A tryptophan sits just ahead of the two active-site cysteines in this Clostridium thioredoxin, offering a broad aromatic face to a binding partner. Together with a nearby helical stretch and the loop that follows it, it forms the site for the nanobody studied here. All structures and binding effects below are predicted by computer, and none has been measured.

The target sequence: MIKAISQENFNEEIKEGIVAVDFWATWCAPCKMLGTVLEEVASELEGKVKFAKVNVDENANITSEYKITNIPTVLIFKNSELVDEIHGFNTKVTITDLVNKYL

The starting nanobody: QVQLQESGGGLVQPGGSLRLSCAASGSISSFKSMGWYRQPPGKQREWVATILRSGTEFYADSVKGRFAISRDNAKNTVYLQMNDLKPEDTAVYYCNAKLGEDQSWGQGTQVTVSS

Structure prediction before any mutation:
């Protein structure tokens, strides 16, 4: 299960290692489809890449800070630094290949 | 408990415009988000637009570029400006407000786009 994170713990959760953060909402149908894909990738990459999710309705400040204007969006951090992003629905292979670039 | 009341629906020709209003019984500045949904005849309710507390706006692909969501905190009102209306936009439009885990719905306003 991918961890839900918030404005309060966001910076701590992205501090070290490779962290993929999924910005989503309940009203976003492709977000739900991507969430299923991300759970599979997270399971396969356990211990290598940390996956987290941010509900935009609950976390307007972070959403605004990273200029998220379309969802789903996945931000990839390496040791707190934003290194990549994925927009829209994507397949398991595409997501896995992208995050493996930063391992 | 927040009460929401929609207004501004009606009959309009294709290509026309309407502005929907949603008045809230409480201060909307404390809400996490407000949004618009619609239920076309014989179909499930679908999401249209959301405005976050921060002012960030999201739109369904089908209305992007034609609809604009906005709010007026002083009037405790959220708006949906609907331009270039199409027959496919015919629906009952509902206002939604989220205050945490809870959400509130209005009773809906009918929009009919017909020649």
């Amino acid at each position: 299960m991918i961890k839900a994170i918030s404005q309060e713990n966001f910076n701590e959760e992205i501090k070290e290692g490779i962290v993929a953060v999924d910005f989503w909402a309940t009203w976003c149908a492709p977000c739900k489809m991507l969430g299923t894909v991300l759970e599979e990738v997270a399971s396969e990459l356990e211990g290598k890449v940390k996956f987290a999710k941010v509900n935009v309705d609950e976390n307007a400040n972070i959403t605004s800070e990273y200029k998220i204007t379309n969802i789903p969006t996945v931000l990839i951090f390496k040791n707190s630094e934003l290194v990549d992003e994925i927009h829209g629905f994507n397949t398991k292979v595409t997501i896995t290949d992208l995050v493996n670039k930063y391992l | 408990q927040v009460q929401l009341q929609e207004s501004g629906g009606g009959l309009v020709q294709p290509g026309g415009s309407l502005r929907l209003s949603c008045a809230a019984s409480g201060s909307i500045s404390s809400f996490k988000s407000m949004g618009w949904y619609r239920q076309p005849p014989g179909k499930q309710r679908e999401w249209v637009a959301t405005i976050l507390r921060s002012g960030t706006e999201f739109y369904a692909d089908s209305v992007k570029g034609r609809f604009a969501i906005s709010r007026d905190n002083a009037k405790n009102t959220v708006y949906l400006q609907m331009n270039d209306l199409k027959p496919e936009d015919t629906a009952v439009y509902y206002c939604n407000a989220k205050l945490g885990e809870d959400q509130s719905w209005g009773q809906g306003t009918q929009v009919t786009v017909s020649s």

Residues are numbered sequentially along each chain, not by an antibody scheme. At the start, the nanobody's Trp47, Thr50 and Phe58 gather around that tryptophan, the target's Trp27. Each mutant is built on, and compared with, the best design so far, called the reference.

## Position 32 in CDR1

The first mutant has asparagine in place of the nanobody's Lys32, which lies against the target's Glu58 and forms a salt bridge with it. The predicted effect is positive, and this becomes the reference.

Asn32 only grazes the target's Asp57 and Glu58, and the salt bridge from the nanobody's Lys98 to Asp57 disappears too. Exposed salt bridges often contribute little, since water competes for both charges, but the contacts do not explain the gain.

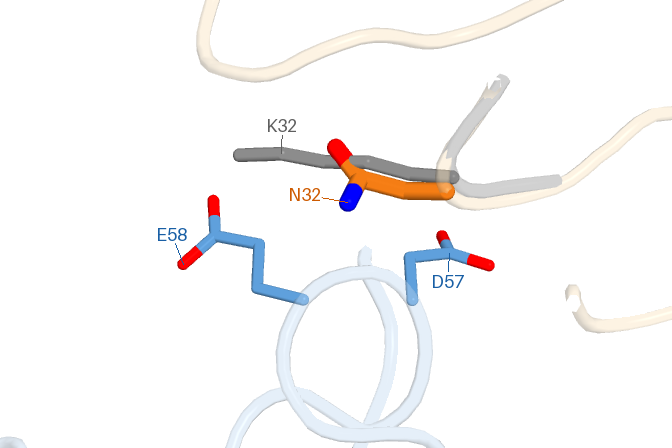
Asparagine (orange) in place of Lys32 (gray), with the target's Asp57 and Glu58 in blue. Here and below, any dashes link polar atoms that lie close in one sampled model; some don't hold up in repeat predictions, and the text doesn't count them.

## Position 52 in CDR2

Arginine goes in place of Leu52, which rests on the target's Val56, Ala60 and Thr63. This is a far poorer predicted binder, and leucine stays.

The mutant cannot be placed on the target with confidence. A long, charged side chain probably fits badly against a patch made largely of methyl groups.

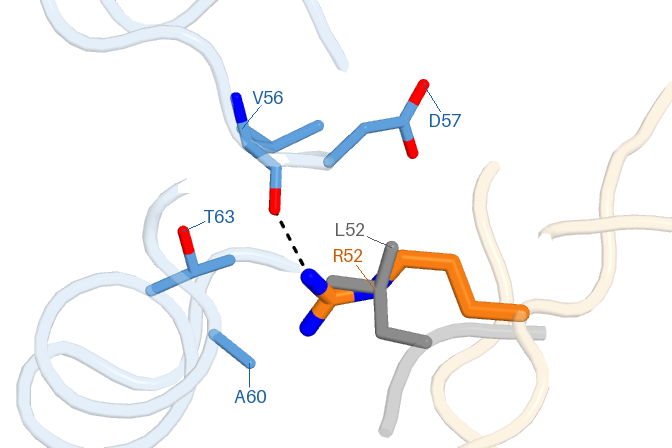
Arginine in place of Leu52, beside the target's Val56, Asp57, Ala60 and Thr63.

## Positions 98 and 102 in CDR3

This mutant has arginine in place of Lys98 and alanine in place of Asp102. The lysine now only brushes the target's Thr26, Trp27 and Asp57, while the aspartate has no lasting contact. Computed binding goes up, and both substitutions are carried forward.

Arg98 hydrogen-bonds to the target's Thr26, and the nanobody's Asn32 settles against Asp57. Ala102 stays clear of the target. Arginine's longer reach and extra hydrogen-bond donors may be what helps, though the two substitutions cannot be judged separately.

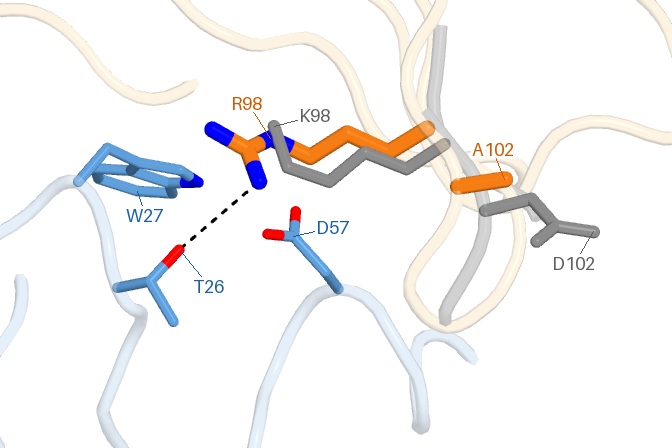
Arginine in place of Lys98 and alanine in place of Asp102, with the target's Thr26, Trp27 and Asp57.

## Positions 54 and 57 in CDR2

Here the nanobody gets leucine in place of Ser54, which touches the target's Ala60, and threonine in place of Glu57, which skims the target's Thr69. The modelled interface improves, making this the new reference.

Leu54 covers both Ala60 and Asn61 on the target, and the neighboring Arg53 gains a hydrogen bond to Asn61. Thr57 remains marginal. Broader coverage of the helix is a plausible reason, but removing the glutamate's charge could also contribute.

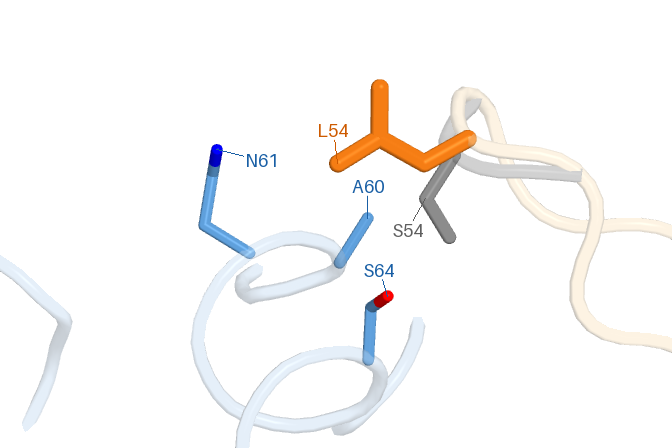
Leucine in place of Ser54, with the target's Ala60, Asn61 and Ser64.

## An isomer at position 52

Isoleucine in place of Leu52 changes the shape, but not the size, of the side chain lying on the target's Val56, Ala60 and Thr63. The substitution is expected to reduce affinity and is dropped.

Ile52 keeps Ala60 and Thr63 but loses Val56. Branching closer to the backbone seems to leave part of the patch uncovered, so being hydrophobic is apparently not enough.

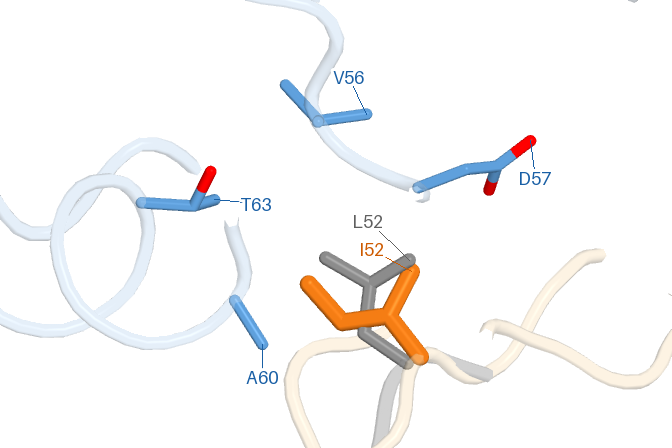
Isoleucine in place of Leu52, near the target's Val56, Asp57, Ala60 and Thr63.

## Positions 32 and 52

Glutamine goes in place of Asn32, which leans on the target's Asp57, and serine in place of Leu52, which covers the target's Val56, Ala60 and Thr63. Computed binding goes down sharply, so neither is kept.

Gln32 shifts to the target's Glu58, Ser52 hardly reaches Ala60, and the nanobody's Phe58 loses the target's Asn70. Stripping away leucine's nonpolar bulk is the likelier cause, although glutamine may share the blame.

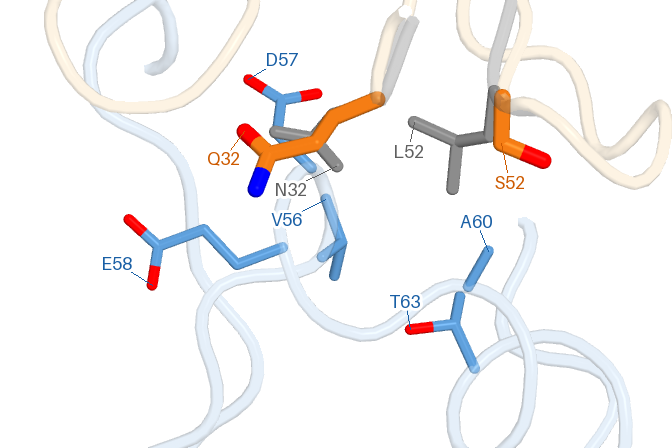
Serine in place of Leu52 and glutamine in place of Asn32, with the target's Val56, Asp57, Glu58, Ala60 and Thr63.

## A hydroxyl at position 58

This mutant has tyrosine in place of Phe58, the CDR2 residue whose ring nestles among the target's Trp27, Val56, Thr69, Asn70 and Ile71. The predicted effect is negative, and phenylalanine remains.

Tyr58 keeps all those contacts and adds a hydrogen bond to the backbone of the target's Ile68. That bond may not repay the cost of pulling a hydroxyl out of water and fitting it into a snug pocket.

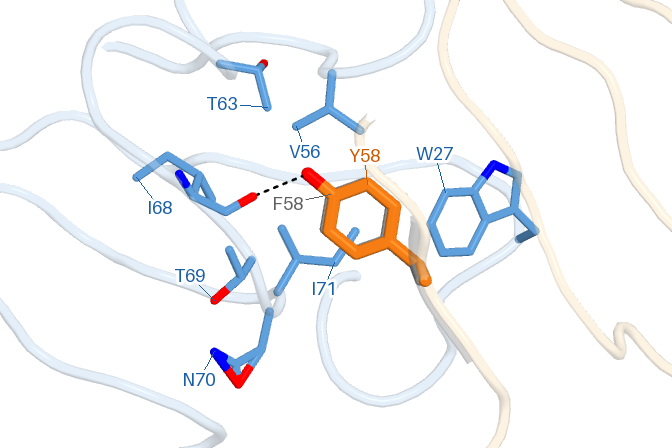
Tyrosine in place of Phe58, among the target's Trp27, Val56, Thr63 and Ile68 through Ile71.

## Arginines 53 and 98

The nanobody receives lysine in place of Arg53 and threonine in place of Arg98. These arginines hydrogen-bond to the target's Asn61 and Thr26, respectively. The modelled interface deteriorates greatly, and the reference stands.

Both bonds vanish: Lys53 just skirts the target's Ala60, and Thr98 has no stable contact. Lysine preserves the charge at 53 without preserving the bond, which suggests that arginine's geometry matters, but the loss cannot be assigned to either substitution.

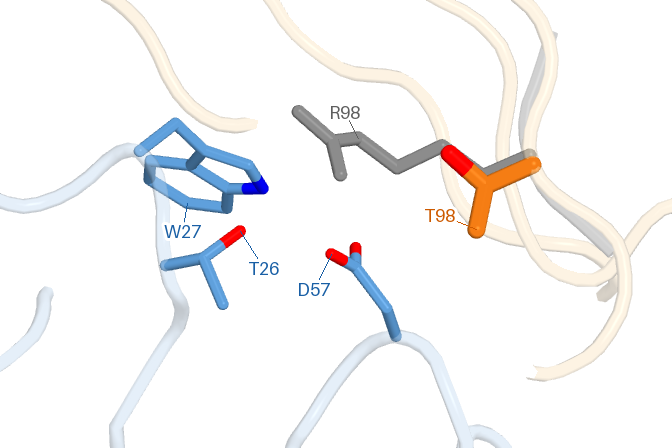
Threonine in place of Arg98, with the target's Thr26, Trp27 and Asp57.

## Threonines 50 and 56

In CDR2, leucine goes in place of Thr50, which sits against the target's Trp27, and glutamine in place of Thr56, which lightly touches the target's Thr63, Ser64 and Ile68. The result is a much poorer predicted binder and is set aside.

No reliable binding position emerges. Both new side chains are larger, so crowding is possible, particularly beside Trp27, but there are no contacts to confirm it.

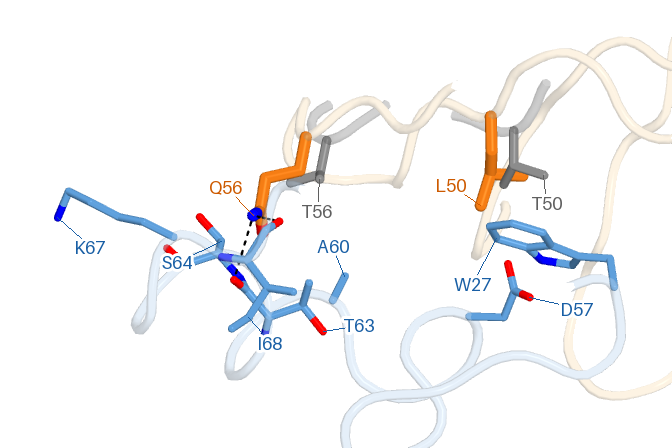
Glutamine in place of Thr56 and leucine in place of Thr50, with target residues including Trp27, Thr63, Ser64 and Ile68.

## Positions 54 and 98

This mutant carries proline in place of Leu54, which covers the target's Ala60 and Asn61, and tyrosine in place of Arg98, which bonds to the target's Thr26. The pair is expected to reduce affinity substantially and is not retained.

Pro54 touches the target's Ala60 and Ser64, while Tyr98 lies on its Asp57 and Glu58. The nanobody's Asn32 moves from Asp57 to the target's Glu58, bonding to its backbone, and Ser33 presses against Asp57. Meanwhile, Thr50 loses the target's Trp27 and Leu52 loses its Val56. The nanobody appears to shift, trading central packing for polar contacts at the edge.

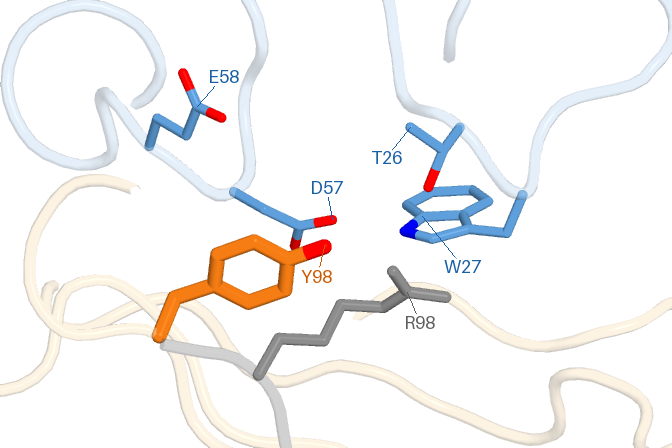
Tyrosine in place of Arg98, with the target's Thr26, Trp27, Asp57 and Glu58.

## Positions 32 and 58

Tyrosine goes in place of Asn32, next to the target's Asp57, and histidine in place of Phe58, in the pocket beside the target's Trp27. The predicted effect is strongly negative, and both are discarded.

The mutant has no dependable docking arrangement. Extra bulk at 32 or a polar ring at 58 could be responsible, and this pair alone cannot tell us which.

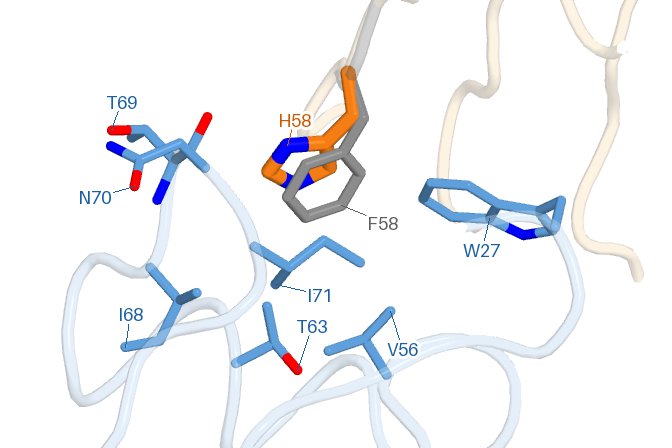
Histidine in place of Phe58, laid onto the reference's pose, with target residues including Trp27, Val56 and Ile71.

## Leucine at position 58

With leucine in place of Phe58, an aliphatic side chain replaces the ring that touches the target's Trp27, Val56 and Thr69 through Ile71. Computed binding drops a long way, leaving the reference unchanged.

Leu58 misses Val56 but keeps the rest. Elsewhere, Leu52 loses the target's Ala60, Arg98 swaps its bond to Thr26 for contact with Trp27, and Asn32 bonds to the backbone of Asp57. An underfilled pocket probably lets the whole nanobody slip.

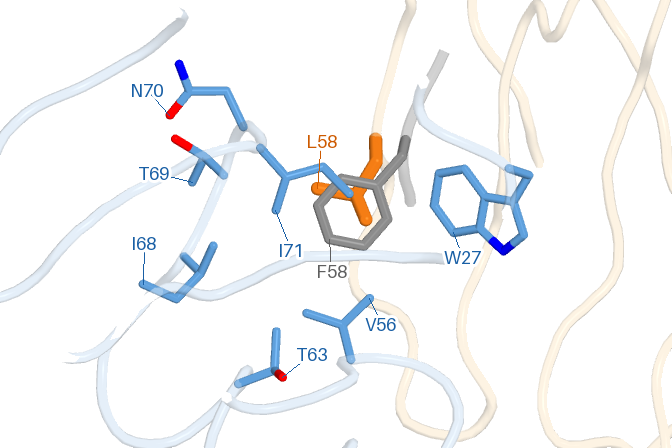
Leucine in place of Phe58, with target residues including Trp27, Val56, Thr69, Asn70 and Ile71.

## Histidine at position 58

Histidine in place of Phe58 now comes on its own, again replacing the ring between the target's Trp27, Val56 and the Thr69 to Ile71 loop. The modelled interface deteriorates severely, so phenylalanine stays.

Once more, the complex cannot be modelled with confidence. Histidine is therefore damaging even without tyrosine at 32, presumably because its smaller, polar ring suits this largely nonpolar pocket poorly.

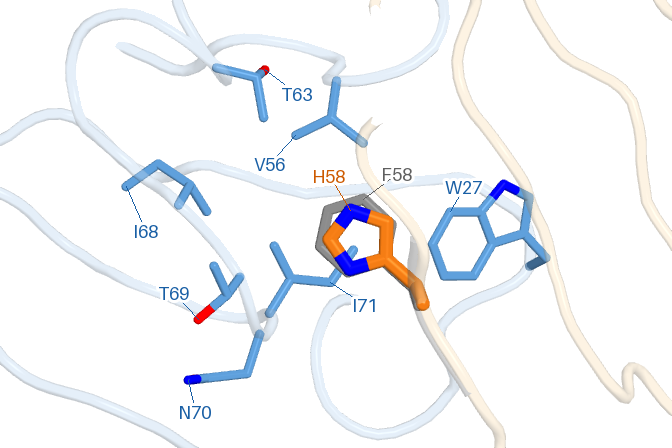
Histidine alone in place of Phe58, overlaid on the reference's pose, with target residues including Trp27, Val56 and Ile71.

## Positions 53 and 54

Serine goes in place of Arg53, which bonds to the target's Asn61, and isoleucine in place of Leu54, which rests on Ala60 and Asn61. This mutant is a far poorer predicted binder and goes no further.

Ser53 makes only glancing contact with Ala60, and Ile54 lies on the target's Ala60 and Ser64. Neither engages Asn61, which may explain the decline, though their separate roles are unknown.

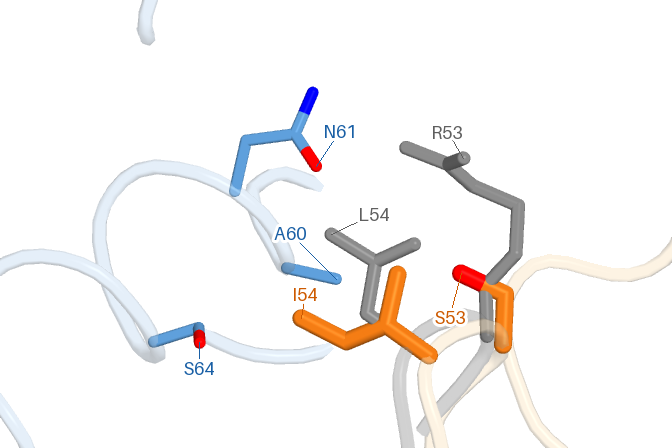
Isoleucine in place of Leu54 and serine in place of Arg53, with the target's Ala60, Asn61 and Ser64.

## Arginine at position 54

Arginine in place of Leu54 puts a charged side chain where leucine covers the target's Ala60 and Asn61. Computed binding goes down, and leucine is retained.

Arg54 touches both residues and hydrogen-bonds to Asn61, but the nanobody's Arg53 loses its own bond there. The bond merely changes hands, perhaps at the price of placing positive charges side by side.

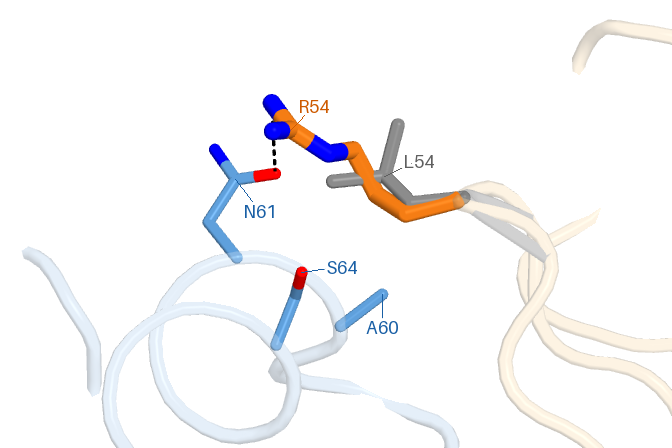
Arginine in place of Leu54, with the target's Ala60, Asn61 and Ser64.

## Isoleucine at position 58

This mutant has isoleucine in place of Phe58, whose ring spans the target's Trp27, Val56, Thr69, Asn70 and Ile71. It is expected to reduce affinity greatly and is not adopted.

Ile58 reaches only Trp27 and Ile71. As with leucine at this position, Leu52 loses the target's Ala60 and Arg98 its bond to Thr26. A branched side chain seems unable to stand in for the broad, flat ring.

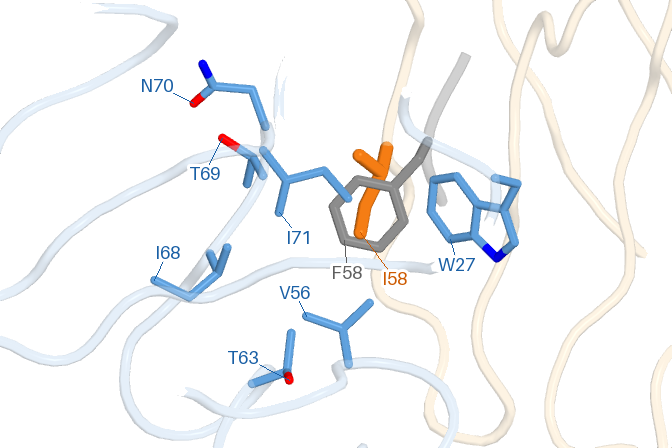
Isoleucine in place of Phe58, with target residues including Trp27, Val56, Thr69, Asn70 and Ile71.

## The resulting design

The best design is the fourth mutant, which differs from the start by Asn32, Leu54, Thr57, Arg98 and Ala102. It is a far better predicted binder than the starting nanobody, and its interface is modelled with confidence.

Its sequence: QVQLQESGGGLVQPGGSLRLSCAASGSISSFNSMGWYRQPPGKQREWVATILRLGTTFYADSVKGRFAISRDNAKNTVYLQMNDLKPEDTAVYYCNARLGEAQSWGQGTQVTVSS

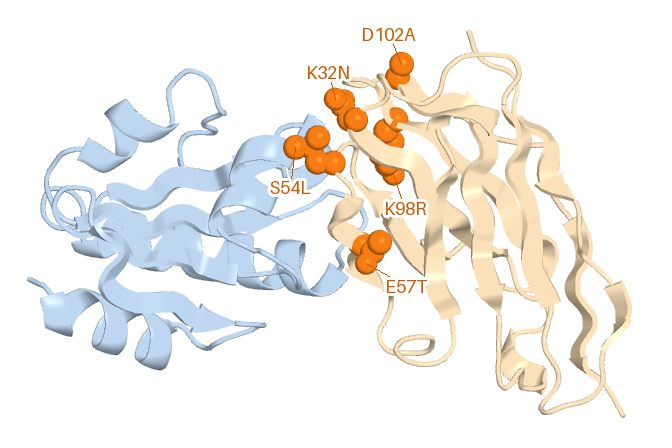
The final complex, with the target in pale blue, the nanobody in pale orange and the side chains that differ from the start as orange spheres.

## What this target wants

The predictions favor a closely fitted nonpolar center. The nanobody's Phe58 fills the pocket beside the target's Trp27, and Leu52 covers the target's Val56, Ala60 and Thr63. Every replacement tried at either position lowers computed binding, even the similar tyrosine at 58 and isoleucine at 52. The nanobody's Trp47 and Thr50 complete the packing on Trp27, though neither is tested alone.

Around that center, the predictions favor leucine at 54 over the target's helix, arginines at 53 and 98 to bond with the target's Asn61 and Thr26, and asparagine at 32 alongside Ser33, facing the target's Asp57. Support for the arginines is less direct, because it comes from paired substitutions.

The predictions argue against charge or polarity in the center, smaller side chains at 58, and arginines side by side at 53 and 54. They also caution against judging a substitution by its polar bonds: here a design can shed salt bridges and improve in the model, or gain a hydrogen bond and fall behind.